Student: The target is UmoC, with this sequence: MKELLLTTLCLLSLPAIAMTEKAEQETANALVSGDYQQLRNVAYGMETGSFGHDHNPIAACALRRVILLVNSDKVDMTDFNNEAIACRKIEVTDNQQAWETAFTIAKSISATKKK

The starting minibinder is: QKKKLSPEESKKEIVVLAKLFTLPEGEDEYAKKAKKFMSPEEEEKFLKEIAKDMRKAIEEGMSFKEFLESEAEEYKEDPELSALTAFLASLLKQ

In silico complex, binder last:
Amino acid sequence: MKELLLTTLCLLSLPAIAMTEKAEQETANALVSGDYQQLRNVAYGMETGSFGHDHNPIAACALRRVILLVNSDKVDMTDFNNEAIACRKIEVTDNQQAWETAFTIAKSISATKKK
Amino acid sequence: QKKKLSPEESKKEIVVLAKLFTLPEGEDEYAKKAKKFMSPEEEEKFLKEIAKDMRKAIEEGMSFKEFLESEAEEYKEDPELSALTAFLASLLKQ
């Protein structure tokens, strides 16, 4: 459990970001649970630099993709459009790698939910 | 398991894959094509099926590159769709 959580945080290992303690907690909770609404809230906060999050467009793009991958039964066209908007904000090289990052995070979430 | 696609379904799948996985500067072009070739309901259906396929690949332990390579092989009887998915896979490192 802790190794999977640390692996997920390492894959999102961005420079120390001046996030509030609440934003850090919300991010950790979303990455452990894979909850649709929690992931959306964190992705929006990182995309806009709001709600205690620092502006982090690469992480926002990756999280929008995680939403599609772990909540495929709940997503609709709005979610696909939100992914497109977030992911056009990052450089080409980062964009392609964000799919691999999202796959790795989604695998970690899936493994955490196994018994 | 492979889904058999008619020539028209294949064109729609190509547009949706290109829209979802292409570089940002190409996205508006493929968004216009998607609106031209399919209803919003149809586009959502294709996108949701791709997302479900990716989720299944993740549950099987695949990387994104492995997923794209698998899709290219599954579509080997559809040269254009197979070539697109193989090209996308080739852009990824490791």

Every structure and binding effect discussed here is a computer prediction, not a measurement.

The first candidate changes binder glutamate 27 to leucine and phenylalanine 64 to asparagine. Glu27 forms a salt bridge with target Arg88, while Phe64 rests against target Trp99, Glu100 and Phe103. Is this variant predicted to bind more strongly?

Tutor: No, it is predicted to bind far more weakly, and no reliable complex emerges. Small, polar asparagine probably cannot replace a ring among the target's aromatic residues, though removing the charge at 27 may also matter.

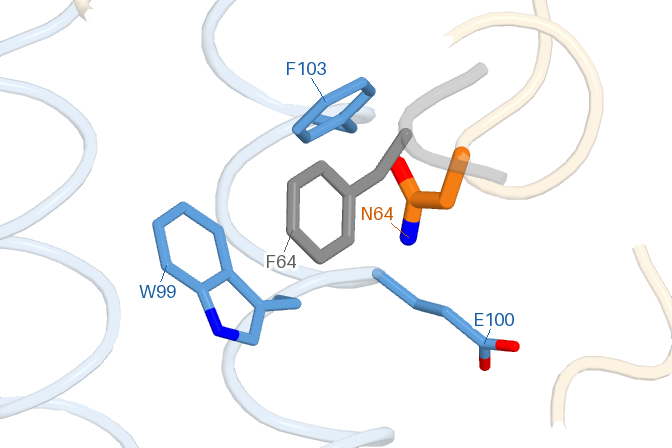
Phenylalanine 64 to asparagine, with the old side chain gray, the new one orange, and target Trp99, Glu100 and Phe103 blue. Throughout, dashed lines are the polar contacts of just the one model drawn; the text goes by what most predictions agree on, which may be fewer bonds.

Student: What is the expected outcome of glutamate 27 to glutamine with glutamate 43 to tryptophan? Binder Glu27, in helix 2, pairs with target Arg88, and Glu43, in helix 3, touches target Met77.

Tutor: Diminished binding is expected. Trp43 still meets target Met77, but neutral Gln27 has no lasting partner. The lost salt bridge is a plausible cause, although the two mutations are not separated.

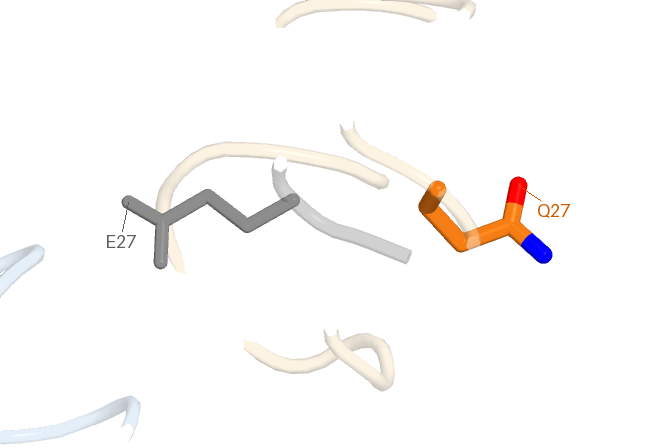
Glutamate 27 to glutamine, with the old binder overlaid on the new pose and no target residue near enough to draw.

Student: Binder Leu23 sits in a loop against target Val92. Does leucine 23 to phenylalanine reduce the predicted affinity?

Tutor: No, it leaves it about as is. Phe23 only grazes target Asn95, while binder Pro24 picks up the contact with Val92, which may compensate. The starting design remains the parent sequence.

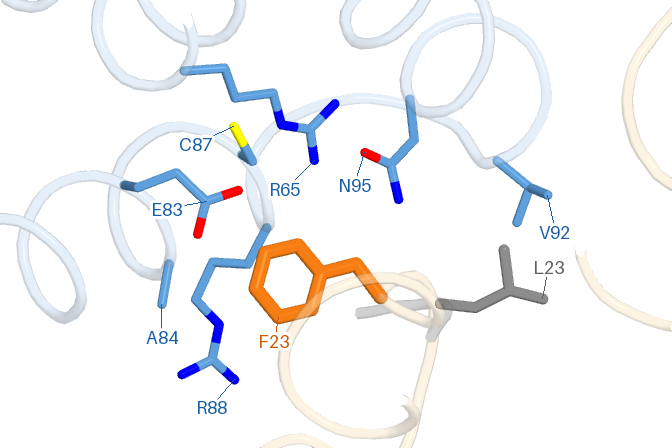
Leucine 23 to phenylalanine, with target residues including Arg88, Val92 and Asn95.

Student: Binder Met62, in a loop, brushes target Phe103 and Lys107, and Leu91, in helix 5, brushes target Gln96. Is methionine 62 to arginine with leucine 91 to phenylalanine predicted to strengthen binding?

Tutor: No, it appears comparable. Arg62 stays lightly against target Phe103, and Phe91 makes no consistent contact. The original contacts are marginal, so there is probably little to lose.

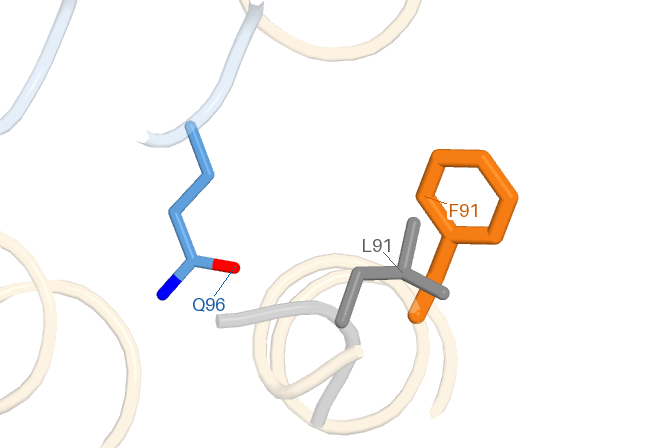
Leucine 91 to phenylalanine, shown with target Gln96.

Student: Binder Glu44, in helix 3, lies against target Asp76 and Met77. What is the expected outcome of glutamate 44 to aspartate?

Tutor: Predicted binding is greatly diminished. Asp44 keeps target Met77 but loses Asp76. The charge is the same and the side chain is one carbon shorter, which suggests that reach matters here.

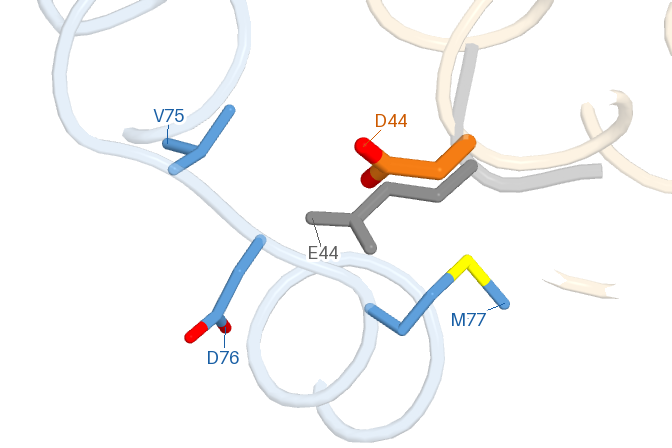
Glutamate 44 to aspartate beside target Val75, Asp76 and Met77.

Student: Suppose glutamate 44 to aspartate comes with lysine 65 to valine. Binder Glu44 meets target Asp76 and Met77, and Lys65, in helix 4, just reaches target Glu100. Does the pair reduce the modelled affinity?

Tutor: Yes, it reduces it sharply. Asp44 again holds only target Met77, and Val65 skims Glu100 as lysine does. The aspartate alone seems enough to explain the loss, and valine offers no rescue.

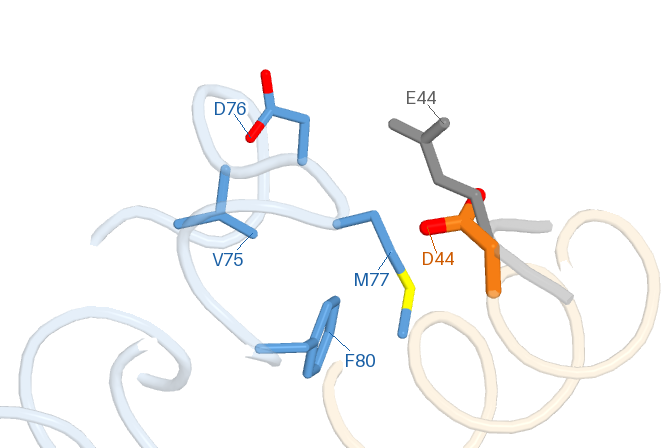
Glutamate 44 to aspartate with target Val75, Asp76, Met77 and Phe80.

Student: Another candidate combines leucine 20 to isoleucine, isoleucine 58 to valine and leucine 92 to alanine. Binder Leu20 contacts target Trp99; Ile58 contacts target Leu69, Phe103, Ala106 and Lys107; and Leu92 contacts target Gln96. Is it predicted to bind more strongly?

Tutor: No, it appears comparable. Ile20 keeps target Trp99, Val58 gives up only target Leu69, and Ala92 falls out of contact, while binder Pro24 gains target Val92. The conservative swaps at 20 and 58 probably preserve enough hydrophobic surface.

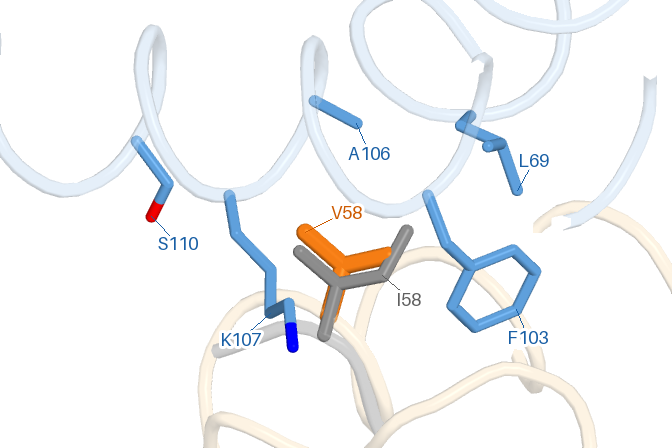
Isoleucine 58 to valine among target Leu69, Phe103, Ala106 and Lys107.

Student: What outcome is expected from leucine 20 to glutamate, glutamate 43 to histidine and glutamate 44 to tryptophan? Binder Leu20, in helix 1, meets target Trp99. Both glutamates touch target Met77, and Glu44 also touches Asp76.

Tutor: Much diminished binding is expected, and the binder shifts position. Glu20 and binder Phe21 both lose target Trp99, His43 grazes target Glu83 and Ala84, and Trp44 lies on target Phe80. Binder Leu47 moves onto Trp99, while binder Arg55 trades its bonds to target Ser72 and Asp73 for one to the Leu68 backbone. A charge beside Trp99 could be the trouble, but so could the bulkier residues in helix 3.

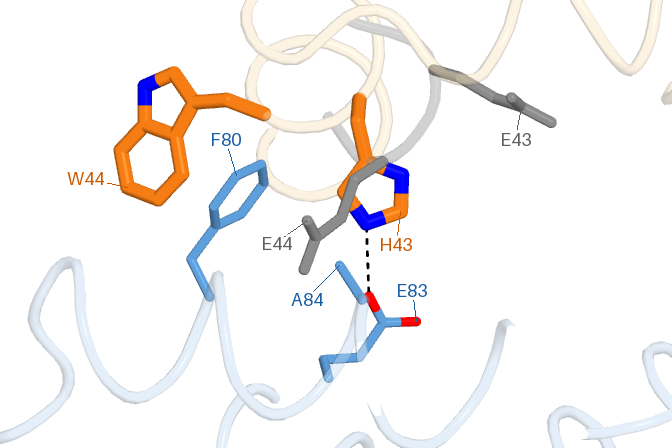
Glutamate 44 to tryptophan and glutamate 43 to histidine near target Phe80, Glu83 and Ala84, with the old binder overlaid on the new pose.

Student: In binder helix 3, Lys48 leans on target Phe80, and Met54 nestles among target Leu69, Trp99 and Phe103. Do lysine 48 to methionine and methionine 54 to asparagine reduce the computed affinity?

Tutor: Yes, they reduce it greatly, and the binder's placement becomes uncertain. Methionine can mimic lysine's nonpolar stem, so the likelier culprit is Asn54, a short polar residue facing a hydrophobic patch.

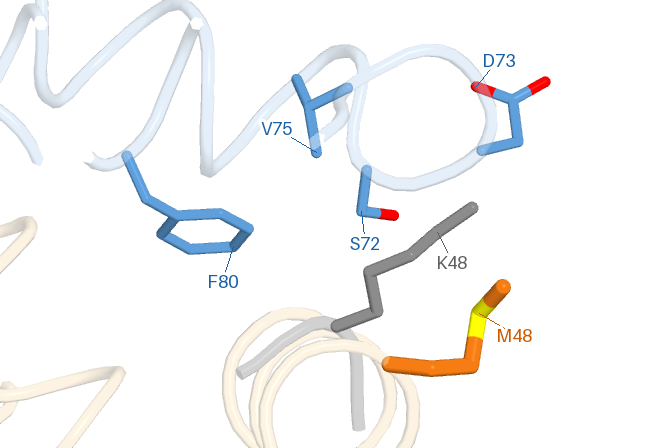
Lysine 48 to methionine, overlaid on the parent's pose, with target Ser72, Asp73, Val75 and Phe80.

Student: Take methionine 54 to arginine, isoleucine 58 to tyrosine and leucine 92 to serine. Binder Met54 and Ile58 share target Leu69 and Phe103, and Leu92 touches target Gln96. Is this variant predicted to bind more strongly?

Tutor: No, it is predicted to bind far more weakly, with no dependable arrangement of the two chains. Arginine would bring charge into the hydrophobic patch and tyrosine may crowd it, but their effects cannot be told apart.

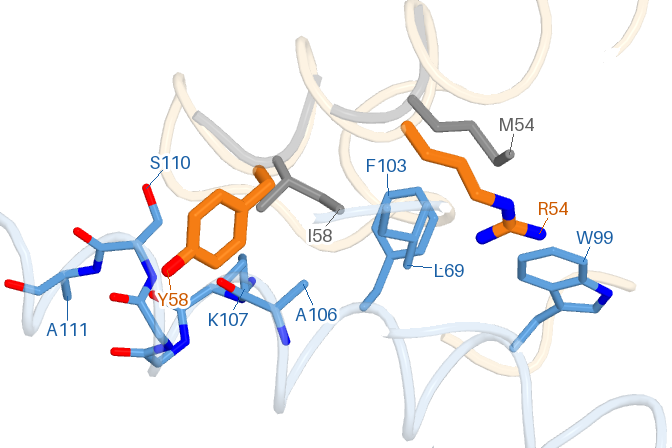
Isoleucine 58 to tyrosine and methionine 54 to arginine, overlaid on the parent's pose, near target Leu69, Trp99, Phe103 and Lys107.

Student: Binder Glu59, in helix 3, lightly touches target Ser110. What is the expected outcome of glutamate 59 to glutamine?

Tutor: Predicted binding is about unchanged. Backbone hydrogen bonds appear between Gln59 and target Lys114 and between binder Phe21 and target Asn95, and binder Pro24 and Glu25 reach target Val92. Why these additions bring no clear gain is not evident.

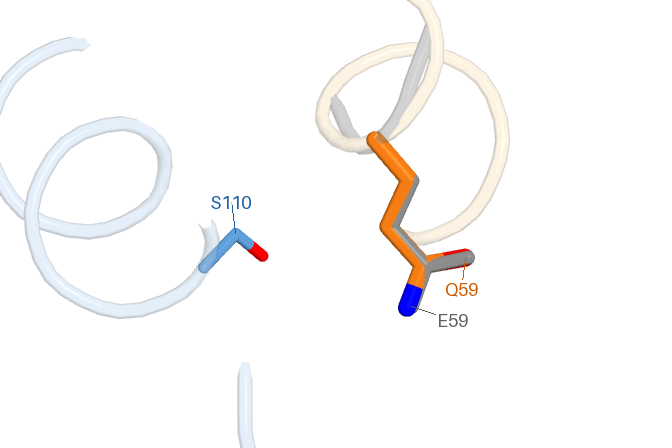
Glutamate 59 to glutamine beside target Ser110.

Student: Does glutamate 44 to tyrosine, at the binder position facing target Asp76 and Met77, reduce the predicted affinity?

Tutor: No, it raises it, and this candidate becomes the parent sequence. Tyr44 keeps both contacts and adds target Phe80. Binder Arg55 now rests against target Ser72, losing its bonds to Ser72 and Asp73, and binder Leu92 gains target Glu100. The ring probably helps by spanning Met77 and Phe80 while removing a negative charge beside Asp76.

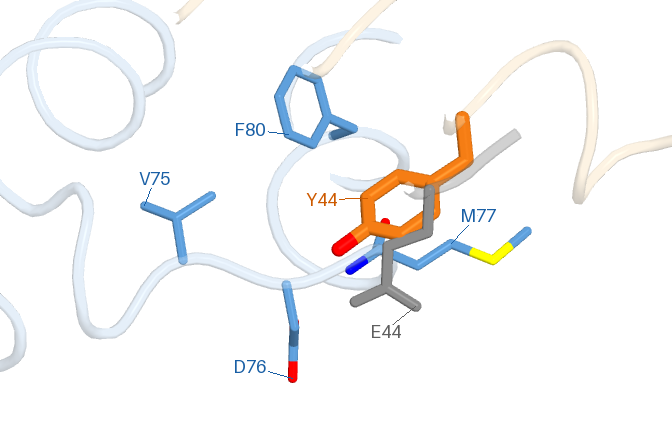
Glutamate 44 to tyrosine with target Val75, Asp76, Met77 and Phe80.

Student: In that parent's loops, Thr22 touches target Val92 and hydrogen-bonds to Asn95, while Leu92 meets target Gln96 and Glu100. Is threonine 22 to glycine with leucine 92 to threonine predicted to strengthen binding?

Tutor: Yes, it is predicted to bind more strongly, so both mutations join the parent sequence. Gly22 only skims the target, and Thr92 keeps Glu100. Backbone hydrogen bonds now link binder Phe21 to target Gln96, and binder Lys93 and Gln94 to target Glu100, though binder Lys48 leaves target Phe80. Smaller side chains may let the backbone settle closer, but neither mutation can be credited alone.

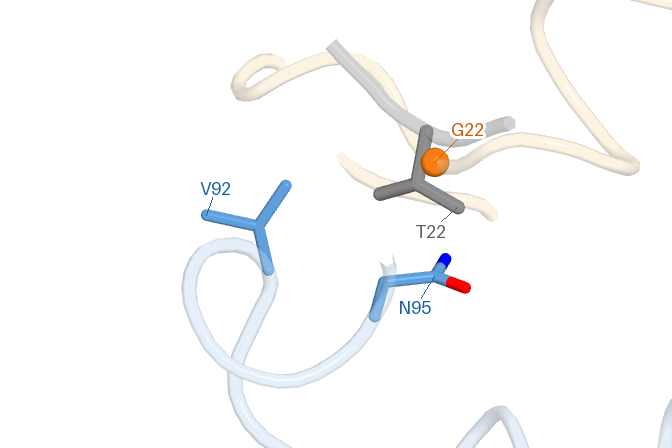
Threonine 22 to glycine near target Val92 and Asn95.

Student: Binder Phe67, in helix 4, sits against target Phe103. What is the expected outcome of phenylalanine 67 to tyrosine?

Tutor: Essentially unchanged binding is expected, so the parent keeps Phe67. Tyr67 makes the same contact, suggesting that the ring does the work and the hydroxyl is merely tolerated.

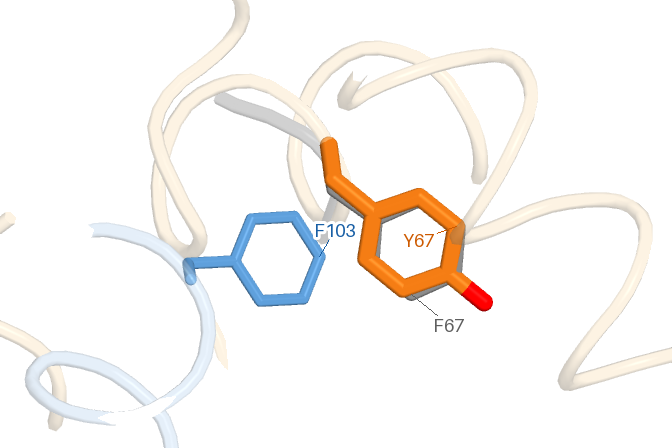
Phenylalanine 67 to tyrosine beside target Phe103.

Student: Binder Arg55 lies along target Leu69 and Ser72 and hydrogen-bonds to the Leu68 backbone, while Phe64 covers target Trp99, Glu100 and Phe103. Do arginine 55 to proline and phenylalanine 64 to leucine reduce the modelled affinity?

Tutor: Yes, they reduce it severely, leaving no trustworthy bound structure. Proline cannot make arginine's hydrogen bond and may distort helix 3, while leucine lacks the flat aromatic face. Either or both could be responsible.

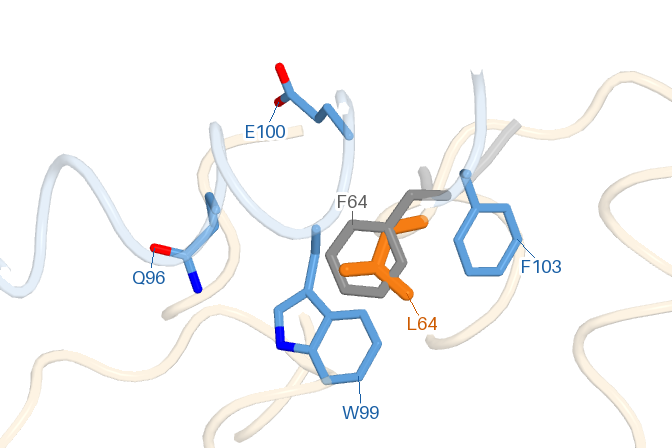
Phenylalanine 64 to leucine, overlaid on the parent's pose, with target Gln96, Trp99, Glu100 and Phe103.

Student: Consider leucine 20 to valine, isoleucine 58 to methionine and glutamate 59 to glutamine. Binder Leu20 holds target Trp99, Ile58 fits among target Leu69, Phe103, Ala106 and Lys107, and Glu59 grazes target Ser110 and Lys114. Is this candidate predicted to bind more strongly?

Tutor: No, it is predicted to bind much more weakly. Yet Val20 and Met58 keep those partners, Val20 adds a backbone hydrogen bond to target Asn95, and Gln59 still grazes Lys114. Binder Gln94 stops resting on target Glu100, while binder Lys48 regains target Phe80. These contacts do not explain so large a drop. Gln59 alone is neutral in the starting design, so poorer fit at 20 or 58 is a reasonable guess.

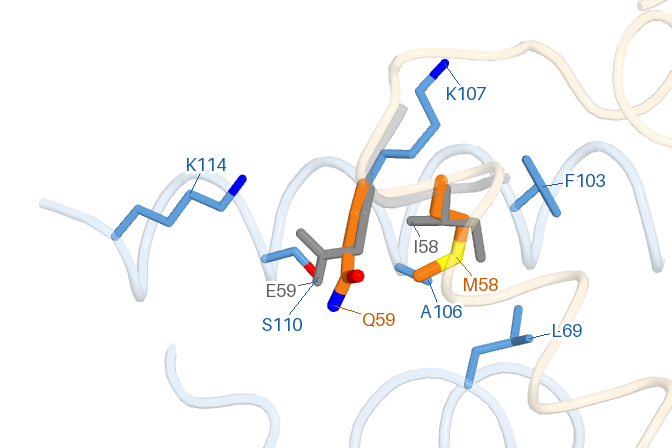
Isoleucine 58 to methionine and glutamate 59 to glutamine near target Leu69, Phe103, Lys107, Ser110 and Lys114.

Student: What is the expected outcome of glycine 26 to isoleucine, leucine 88 to valine and leucine 91 to lysine? Binder Gly26, in helix 2, has no regular target partner. In helix 5, Leu88 brushes target Gln96 and Leu91 presses against it.

Tutor: Binding is predicted to improve, and all three are kept. Val88 now sits against target Gln96, Lys91 only brushes it, and Ile26 still has no partner. Binder Leu20 gains a backbone hydrogen bond to target Arg65, while binder Met62 loses one to target Lys107. The contacts give no clear explanation, though replacing glycine may steady helix 2, and lysine may suit an exposed edge.

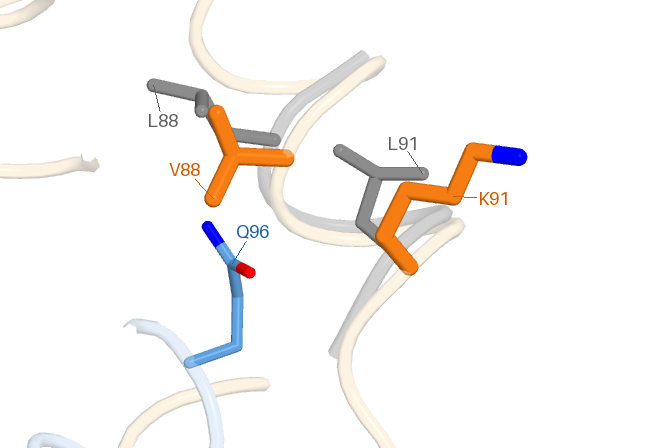
Leucine 91 to lysine and leucine 88 to valine beside target Gln96.

Student: Which candidate ranks best overall?

Tutor: That one, which is predicted to bind far better than the start. It carries glycine at 22, isoleucine at 26, tyrosine at 44, valine at 88, lysine at 91 and threonine at 92.

Its sequence is: QKKKLSPEESKKEIVVLAKLFGLPEIEDEYAKKAKKFMSPEEEYKFLKEIAKDMRKAIEEGMSFKEFLESEAEEYKEDPELSALTAFVASKTKQ

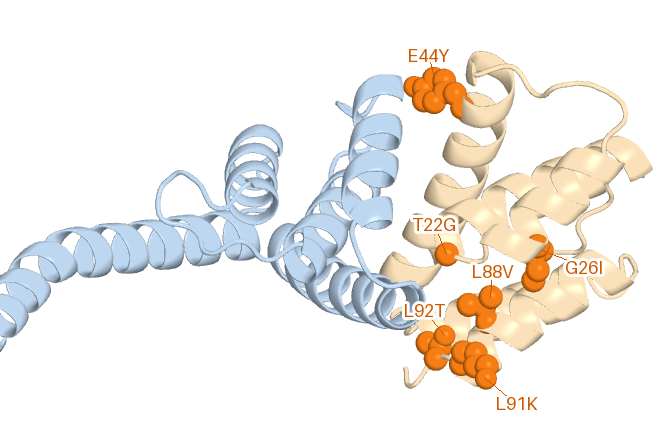
The whole final complex, with the target pale blue, the binder pale orange and the side chains that differ from the start as orange spheres.

Student: So what does UmoC want from a binder?

Tutor: The predictions favor a hydrophobic face over target Leu69, Trp99 and Phe103, built from aromatic binder residues at 21, 64 and 67 and nonpolar chains such as Leu20, Met54 and Ile58. They also favor tyrosine at binder position 44, reaching target Asp76, Met77 and Phe80, with binder Leu47 and Ala51 also covering Phe80 and binder Arg55 bonding to the target's Leu68 backbone. At the edges, smaller residues at 22, 88 and 92 accompany predicted gains, though only in combinations.

They disfavor aspartate at 44 and, judging from combined mutations, polar or charged residues at 20, 54 and 64, bulky tyrosine at 58, and proline at 55. Replacing binder Glu27 looks risky, although its salt bridge is not among the final contacts. Even nonpolar swaps at 20, 58 and 64 deserve caution, because shape appears to matter alongside hydrophobicity.